Fitting a minibinder to an HNH endonuclease

The surface this binder covers is a patch of beta strands and nearby loops on an HNH endonuclease from Bacillota, rich in aromatic and other hydrophobic side chains. The binder, 77 residues long, sets its helices against the patch and runs a short strand along the edge. Every structure and outcome here comes from computer prediction, and real binding may differ.

The target, possibly one domain of a larger protein: MKPHTTKRNKNFYITDGDITYLMLKNHRFAIVNTADVELIKAYTWCIEGTGYVMSRTMGNAVKLHRIIMSANKDEFVDHIDGDPLNNVRNNLRICRKQQNEFNQKIRCDNTSGYKGVSLIKKTGKYRAYINKDGKRIELGVYPNAELAAKVYNQKARELFGEYARINSIGRD

The starting binder: MSERARAFMRILMNEDKPLAERIADLIEAYLAENPGNEGFRELAARFRRSDGRTEADDEAFVPRIFHEFFGLKVERN

Predicted complex (target, then binder):
Amino acid sequence: MKPHTTKRNKNFYITDGDITYLMLKNHRFAIVNTADVELIKAYTWCIEGTGYVMSRTMGNAVKLHRIIMSANKDEFVDHIDGDPLNNVRNNLRICRKQQNEFNQKIRCDNTSGYKGVSLIKKTGKYRAYINKDGKRIELGVYPNAELAAKVYNQKARELFGEYARINSIGRD
Amino acid sequence: MSERARAFMRILMNEDKPLAERIADLIEAYLAENPGNEGFRELAARFRRSDGRTEADDEAFVPRIFHEFFGLKVERN
């Protein structure tokens, strides 16, 4: 346990294998993947009135599940089991509006835990894709989600440059 | 570390009770599996008493308990 020194953050992380418990104020805990801890440690997390885990450490209010999934403005992040404290990637999915002249729909990816990556249930493999100018660009099919996510990240940097929102897979 | 640590974490996630009571429940559950540590019995009793401790004081014990009972990695950012 690190000593309480100059840091103002009050979150403790209790790690048990690939799951980490994020201790929140007032006797509440959130659940995250251990691989995501480095990404989120820069923030001080709390629970807002709606039950979502949020932080204002960076000035603006941000939500934990959106940071984990690297969501952009047009994307919603859904808790599949309905529990806003359960933020493991398998419980999170990206949803967005699908628009045309006549209607709007909400469309959600199959869960993979990574932006631009969907599980092909029949084969157990993962499809990588990226949206640009309203069109879906297919990036291939890969044996695991992390590889597909790296392919997405590379293409996102290529198309959108330094401002690309990419998946967190360690140092990427 | 394992199924047992996760079962004990569920005791702490029971929002129907104040944190101090949840900590006492956890220590007592640990003692049921690891009898003979009388010091921990008194520690549980202290958490059940309302004796001027704050919730912040109680929260500070949670990471230490998991580190000491289960050897889990505990970090503070």

Each candidate mutates the incumbent, the best binder so far, and is compared with it.

We begin with arginine in place of the binder's Ala5, which grazes the target's Asp16, and asparagine in place of Arg76, which lies against the target's Phe12. Probably, the pair leaves the binder holding on about as tightly, so the incumbent stays. Arg5 forms a salt bridge with Asp16 and Asn76 still meets Phe12. The new charge pair brings no evident net gain, perhaps because water competes for it.

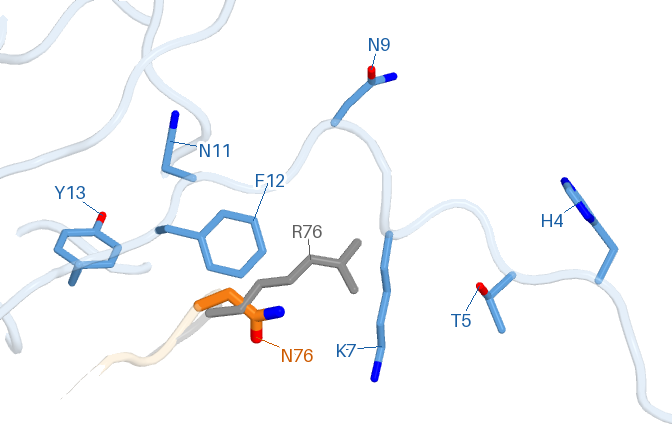
Asparagine in place of Arg76 near the target's Asn11 and Phe12, with the old side chain gray, the new one orange and target residues blue. Dashes in these pictures mark polar contacts in a single prediction; the text goes by what most predictions agree on, which may be fewer bonds.

Next comes leucine in place of Glu59, which touches the target's Met23 and hydrogen-bonds to the backbone of its His27. According to the prediction, this makes the binder worse at holding the target, and it is dropped. The binder can no longer be placed reliably. Leucine's side chain cannot hydrogen-bond, which may be the cost.

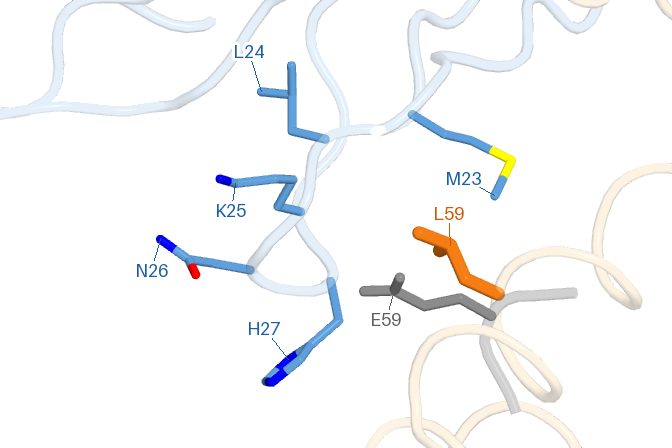
Leucine in place of Glu59, with the target's Met23 and His27.

Another candidate has phenylalanine in place of Leu12 and tryptophan in place of both Met13 and Asn77. Leu12 rests on the target's Phe29, and Met13 just brushes it. Asn77 meets the target's Asn11, Tyr13 and Lys41 and hydrogen-bonds to its Tyr43 backbone. If these mutations are made, binding is likely to be far poorer, so none is kept. The docking becomes uncertain. So much added bulk may crowd the interface, but no single mutation can be blamed.

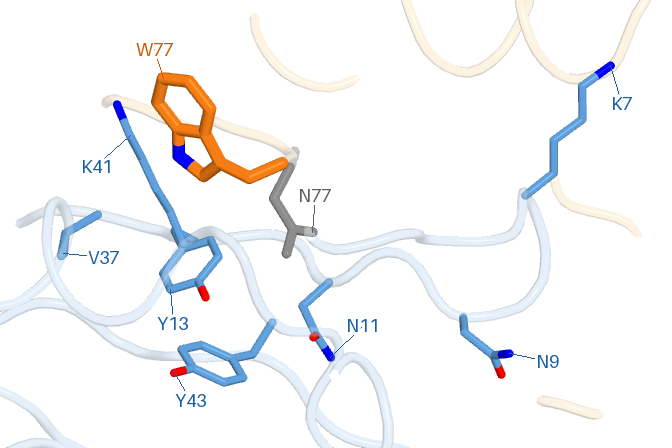
Tryptophan in place of Asn77, with the target's Asn11, Tyr13, Lys41 and Tyr43.

Now take tryptophan in place of Lys73, whose backbone pairs with that of the target's Thr15. This form is predicted to grip the target far less tightly and is discarded. No dependable arrangement of the complex emerges. A backbone bond needs no particular side chain, so the contacts do not explain the loss; the large ring might disturb the strand pairing.

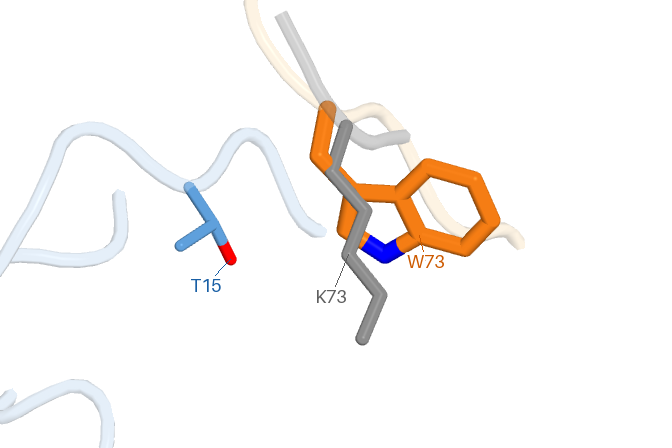
Tryptophan in place of Lys73, with the target's Thr15.

With lysine in place of Arg76, the neighbor of the target's Phe12, predicted affinity is about level, and the incumbent stands. Lys76 keeps that contact and also reaches the target's Lys10. Both side chains are long and positively charged, so they plausibly do similar work.

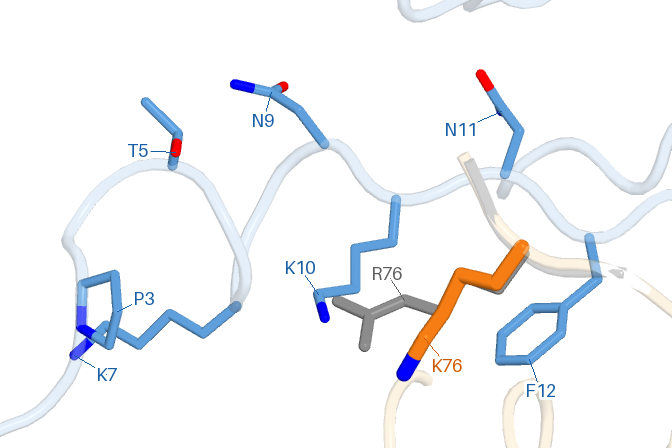
Lysine in place of Arg76, with the target's Lys10 and Phe12.

The next candidate puts valine in place of Met9, tyrosine in place of Met13 and asparagine in place of Glu55. On the target, Met9 spans Ile14, Tyr21 and Phe29, Met13 skims Phe29, and Glu55 hydrogen-bonds to His27. Probably, the set leaves binding about as tight, and it is not adopted. Val9 retains only Tyr21 and Asn55 loses its hold, while Tyr13 leans on the target's Arg28 and hydrogen-bonds to the Phe29 backbone. Gains and losses may cancel.

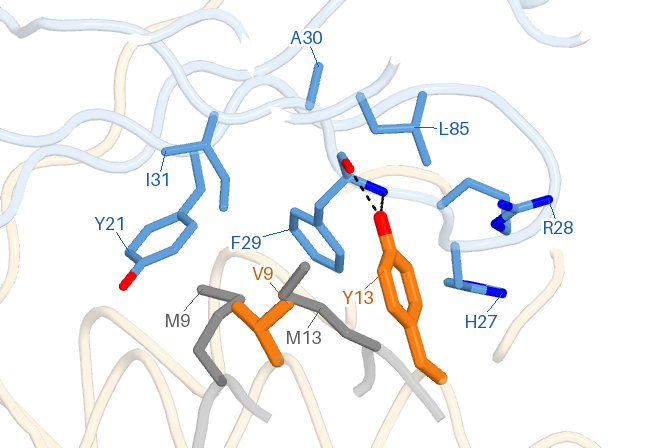
Tyrosine in place of Met13 and valine in place of Met9, with the target's Tyr21, Arg28 and Phe29.

Phenylalanine in place of Leu12, against the target's Phe29, returns alongside glutamine in place of Glu55, the partner of the target's His27. According to the prediction, the binder is no better or worse, so nothing is carried forward. Both new residues keep the old contacts, although the binder's Met9 slips off Phe29. The hydrogen bond to His27 apparently needs no negative charge.

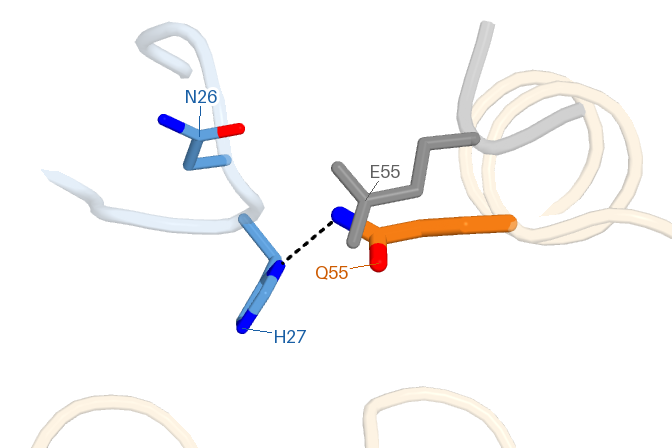
Glutamine in place of Glu55, with the target's Asn26 and His27.

Then come phenylalanine in place of Met13, at the fringe of the target's Phe29, and methionine in place of Arg64, which has no lasting target contact. If both are made, binding is likely to be poorer, and they are set aside. The binder's position becomes unclear. Tyrosine at 13 was tolerated in other company, so ring size alone is an unconvincing explanation.

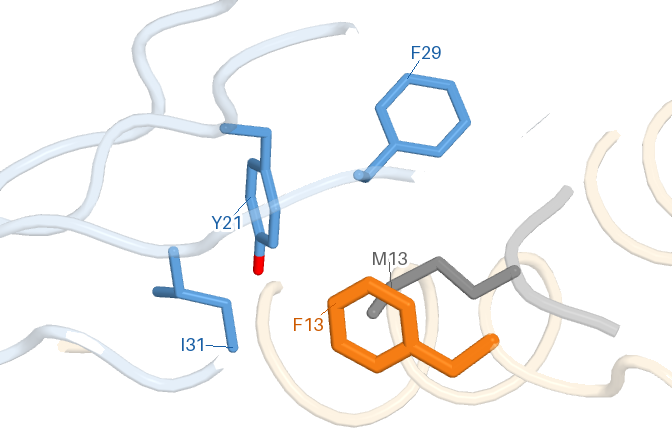
Phenylalanine in place of Met13, with the target's Tyr21, Phe29 and Ile31.

Consider tyrosine in place of Phe47, which makes no regular contact with the target, and glutamine in place of Arg76, beside the target's Phe12. This form is expected to grip more tightly and becomes the incumbent. Tyr47 stays off the target and Gln76 keeps Phe12. Elsewhere, the binder's Ala60, Val62 and Pro63 gain the target's Phe12, His27 and Ile14 respectively, while Glu59 and Val62 leave Met23. A subtle reseating may be responsible, but neither mutation can take sole credit.

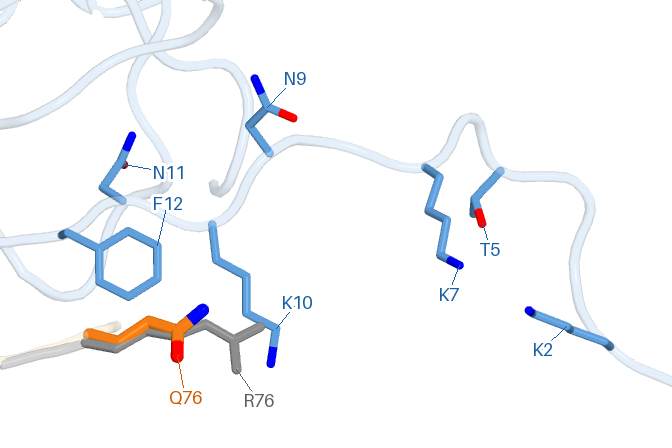
Glutamine in place of Arg76, with the target's Lys10, Asn11 and Phe12.

Aspartate in place of Ser2, which hydrogen-bonds to the target's Asp16, is paired with valine in place of Gln76, next to the target's Phe12. Predicted affinity goes down, and the incumbent remains. Asp2 bonds to Asp16 through its own backbone, and Val76 touches Lys10 and Phe12, but the binder's Met13 loses the target's Tyr21 and the new Ala60 and Val62 contacts vanish. Repulsion between the aspartates may contribute.

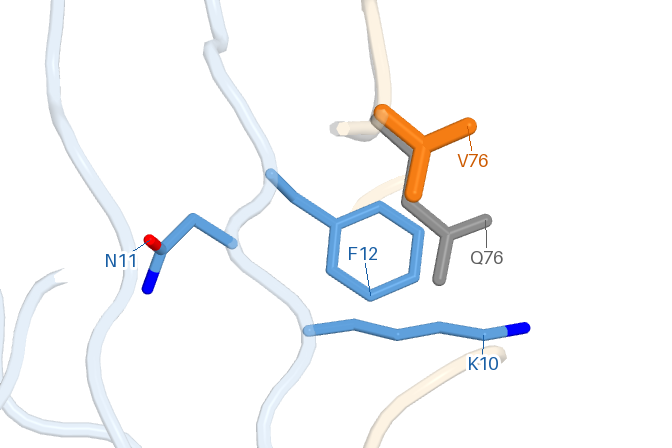
Valine in place of Gln76, with the target's Lys10, Asn11 and Phe12.

Next is proline in place of Leu19, which sits against the target's His27 from the second helix. Probably, this leaves the binder binding more tightly, and it is the new incumbent. Pro19 only grazes the target's Asn26, but the binder's Arg22 now hydrogen-bonds to the His27 backbone, while Ala60 and Pro63 give up Phe12 and Ile14. Proline often suits the start of a helix, and its compact ring may let the target's loop settle closer.

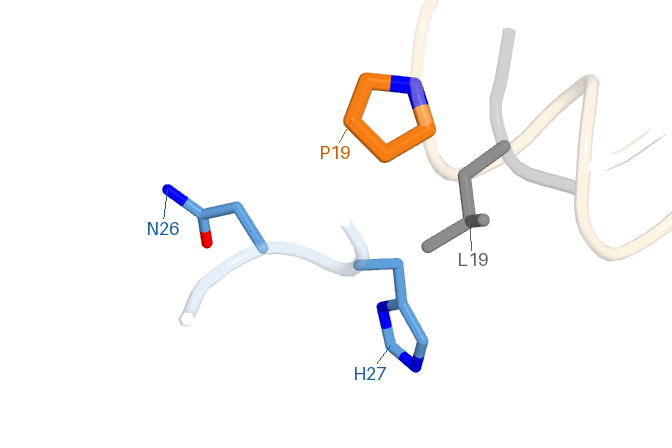
Proline in place of Leu19, with the target's Asn26 and His27.

Serine in place of Pro18, which stays clear of the target, comes with glutamine in place of Val62, which contacts the target's Met23 and His27. According to the prediction, the binder is much worse at holding on, so both are dropped. Ser18 makes no contact. Gln62 hydrogen-bonds to His27 but leaves Met23, and the binder's Met1 and Ile23 lose Asp16 and His27. Lost packing or a floppier loop at 18 could be the cause.

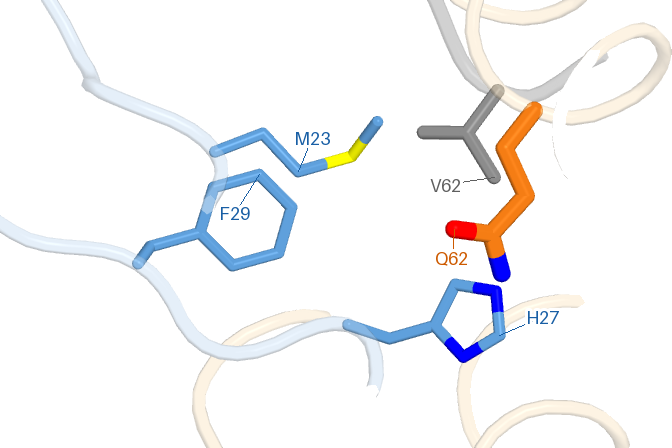
Glutamine in place of Val62, with the target's Met23, His27 and Phe29.

If valine is put in place of Ile23, another neighbor of the target's His27, binding is likely to be comparable, and the incumbent holds. Val23 keeps the contact, and the binder's Thr54 and Glu59 also reach His27. The missing methyl group seems to matter little.

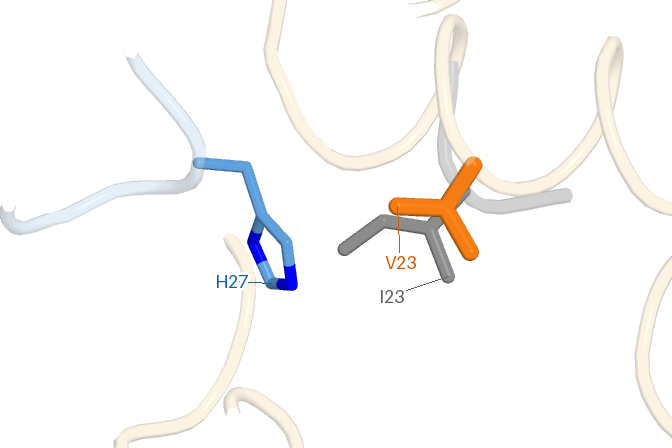
Valine in place of Ile23, with the target's His27.

A further candidate has glutamate in place of Ala56, isoleucine in place of Leu72 and aspartate in place of Gln76. Ala56 is off the interface, while Leu72 covers the target's Ile14 and Gln76 its Phe12. This form is predicted to grip less tightly and is not kept. Glu56 finds no partner. Asp76 gains a salt bridge to the target's Lys10, but Ile72 hardly reaches Ile14, and the binder's Asn77 leaves the target's Lys41. The lost packing may outweigh the charge pairing.

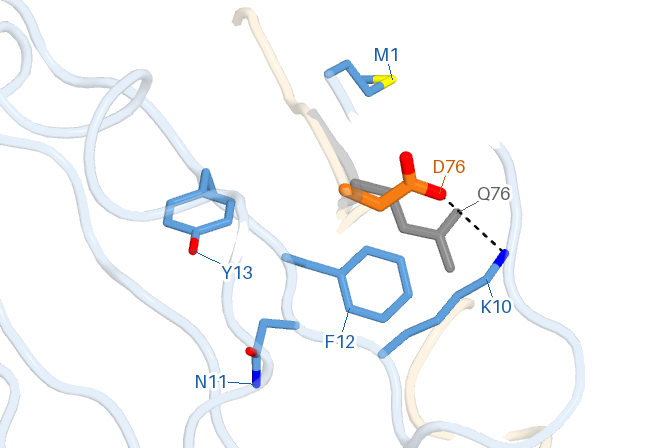
Aspartate in place of Gln76, with the target's Lys10 and Phe12.

Now try tyrosine in place of Met9, alanine in place of Ile27 and glutamine in place of Val62. Met9 lies on the target's Tyr21 and Phe29, Ile27 has no steady partner there, and Val62 meets Met23 and His27. Predicted affinity goes up, and this candidate takes over. The binder shifts: Tyr9 lies against the target's Tyr21 and Ile31, the binder's Phe8 and Leu12 join it at Tyr21, and Pro19 meets His27. Arg22's backbone bond to the target is lost, and neither Ala27 nor Gln62 makes steady contact. Fuller burial of Tyr21 may explain the gain, though no mutation is isolated. Glutamine at 62 also appeared in a much poorer candidate, so it cannot be judged apart from its companions.

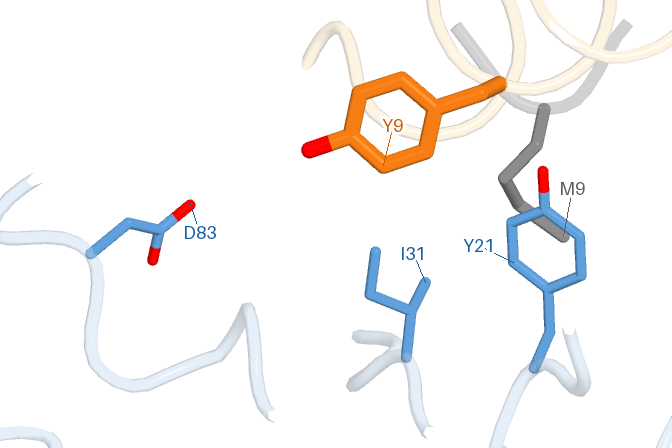
Tyrosine in place of Met9, with the old binder laid onto the new pose and the target's Tyr21 and Ile31.

That candidate is the best overall, predicted to bind far better than the start and with a confidently modelled interface. It carries Tyr9, Pro19, Ala27, Tyr47, Gln62 and Gln76.

The final binder: MSERARAFYRILMNEDKPPAERIADLAEAYLAENPGNEGFRELAARYRRSDGRTEADDEAFQPRIFHEFFGLKVEQN

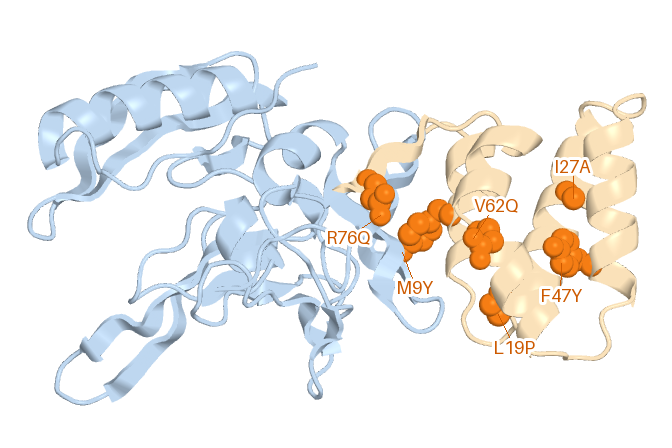
The final complex, with the target pale blue, the binder pale orange and the side chains that differ from the start as orange spheres.

For this target, the predictions favor aromatic and hydrophobic cover: the binder's Phe8, Tyr9, Leu12 and Met13 around the target's Tyr21, Phe29 and Ile31, and its Phe61, Pro63, Phe66, Leu72 and Val74 across the target's Phe12, Ile14, Met23 and Phe29. They favor a strand whose positions 73, 75 and 77 pair backbones with the target's Thr15, Tyr13 and Asn11, with some latitude for polar side chains at 76. Near the target's His27, they favor proline at 19, and the final model has Asp58 supplying a hydrogen bond. At the rim, the binder's Arg4, Glu15 and Glu75 complement the target's Asp16, Arg28 and Lys41.

The predictions disfavor tryptophan at 73 and leucine at 59 and, less certainly, piling bulky rings onto the interface or loosening the contact at 72. The candidates with added salt bridges at 5 and 76 brought no predicted gain, so a new charge pair is no sure route to a better design.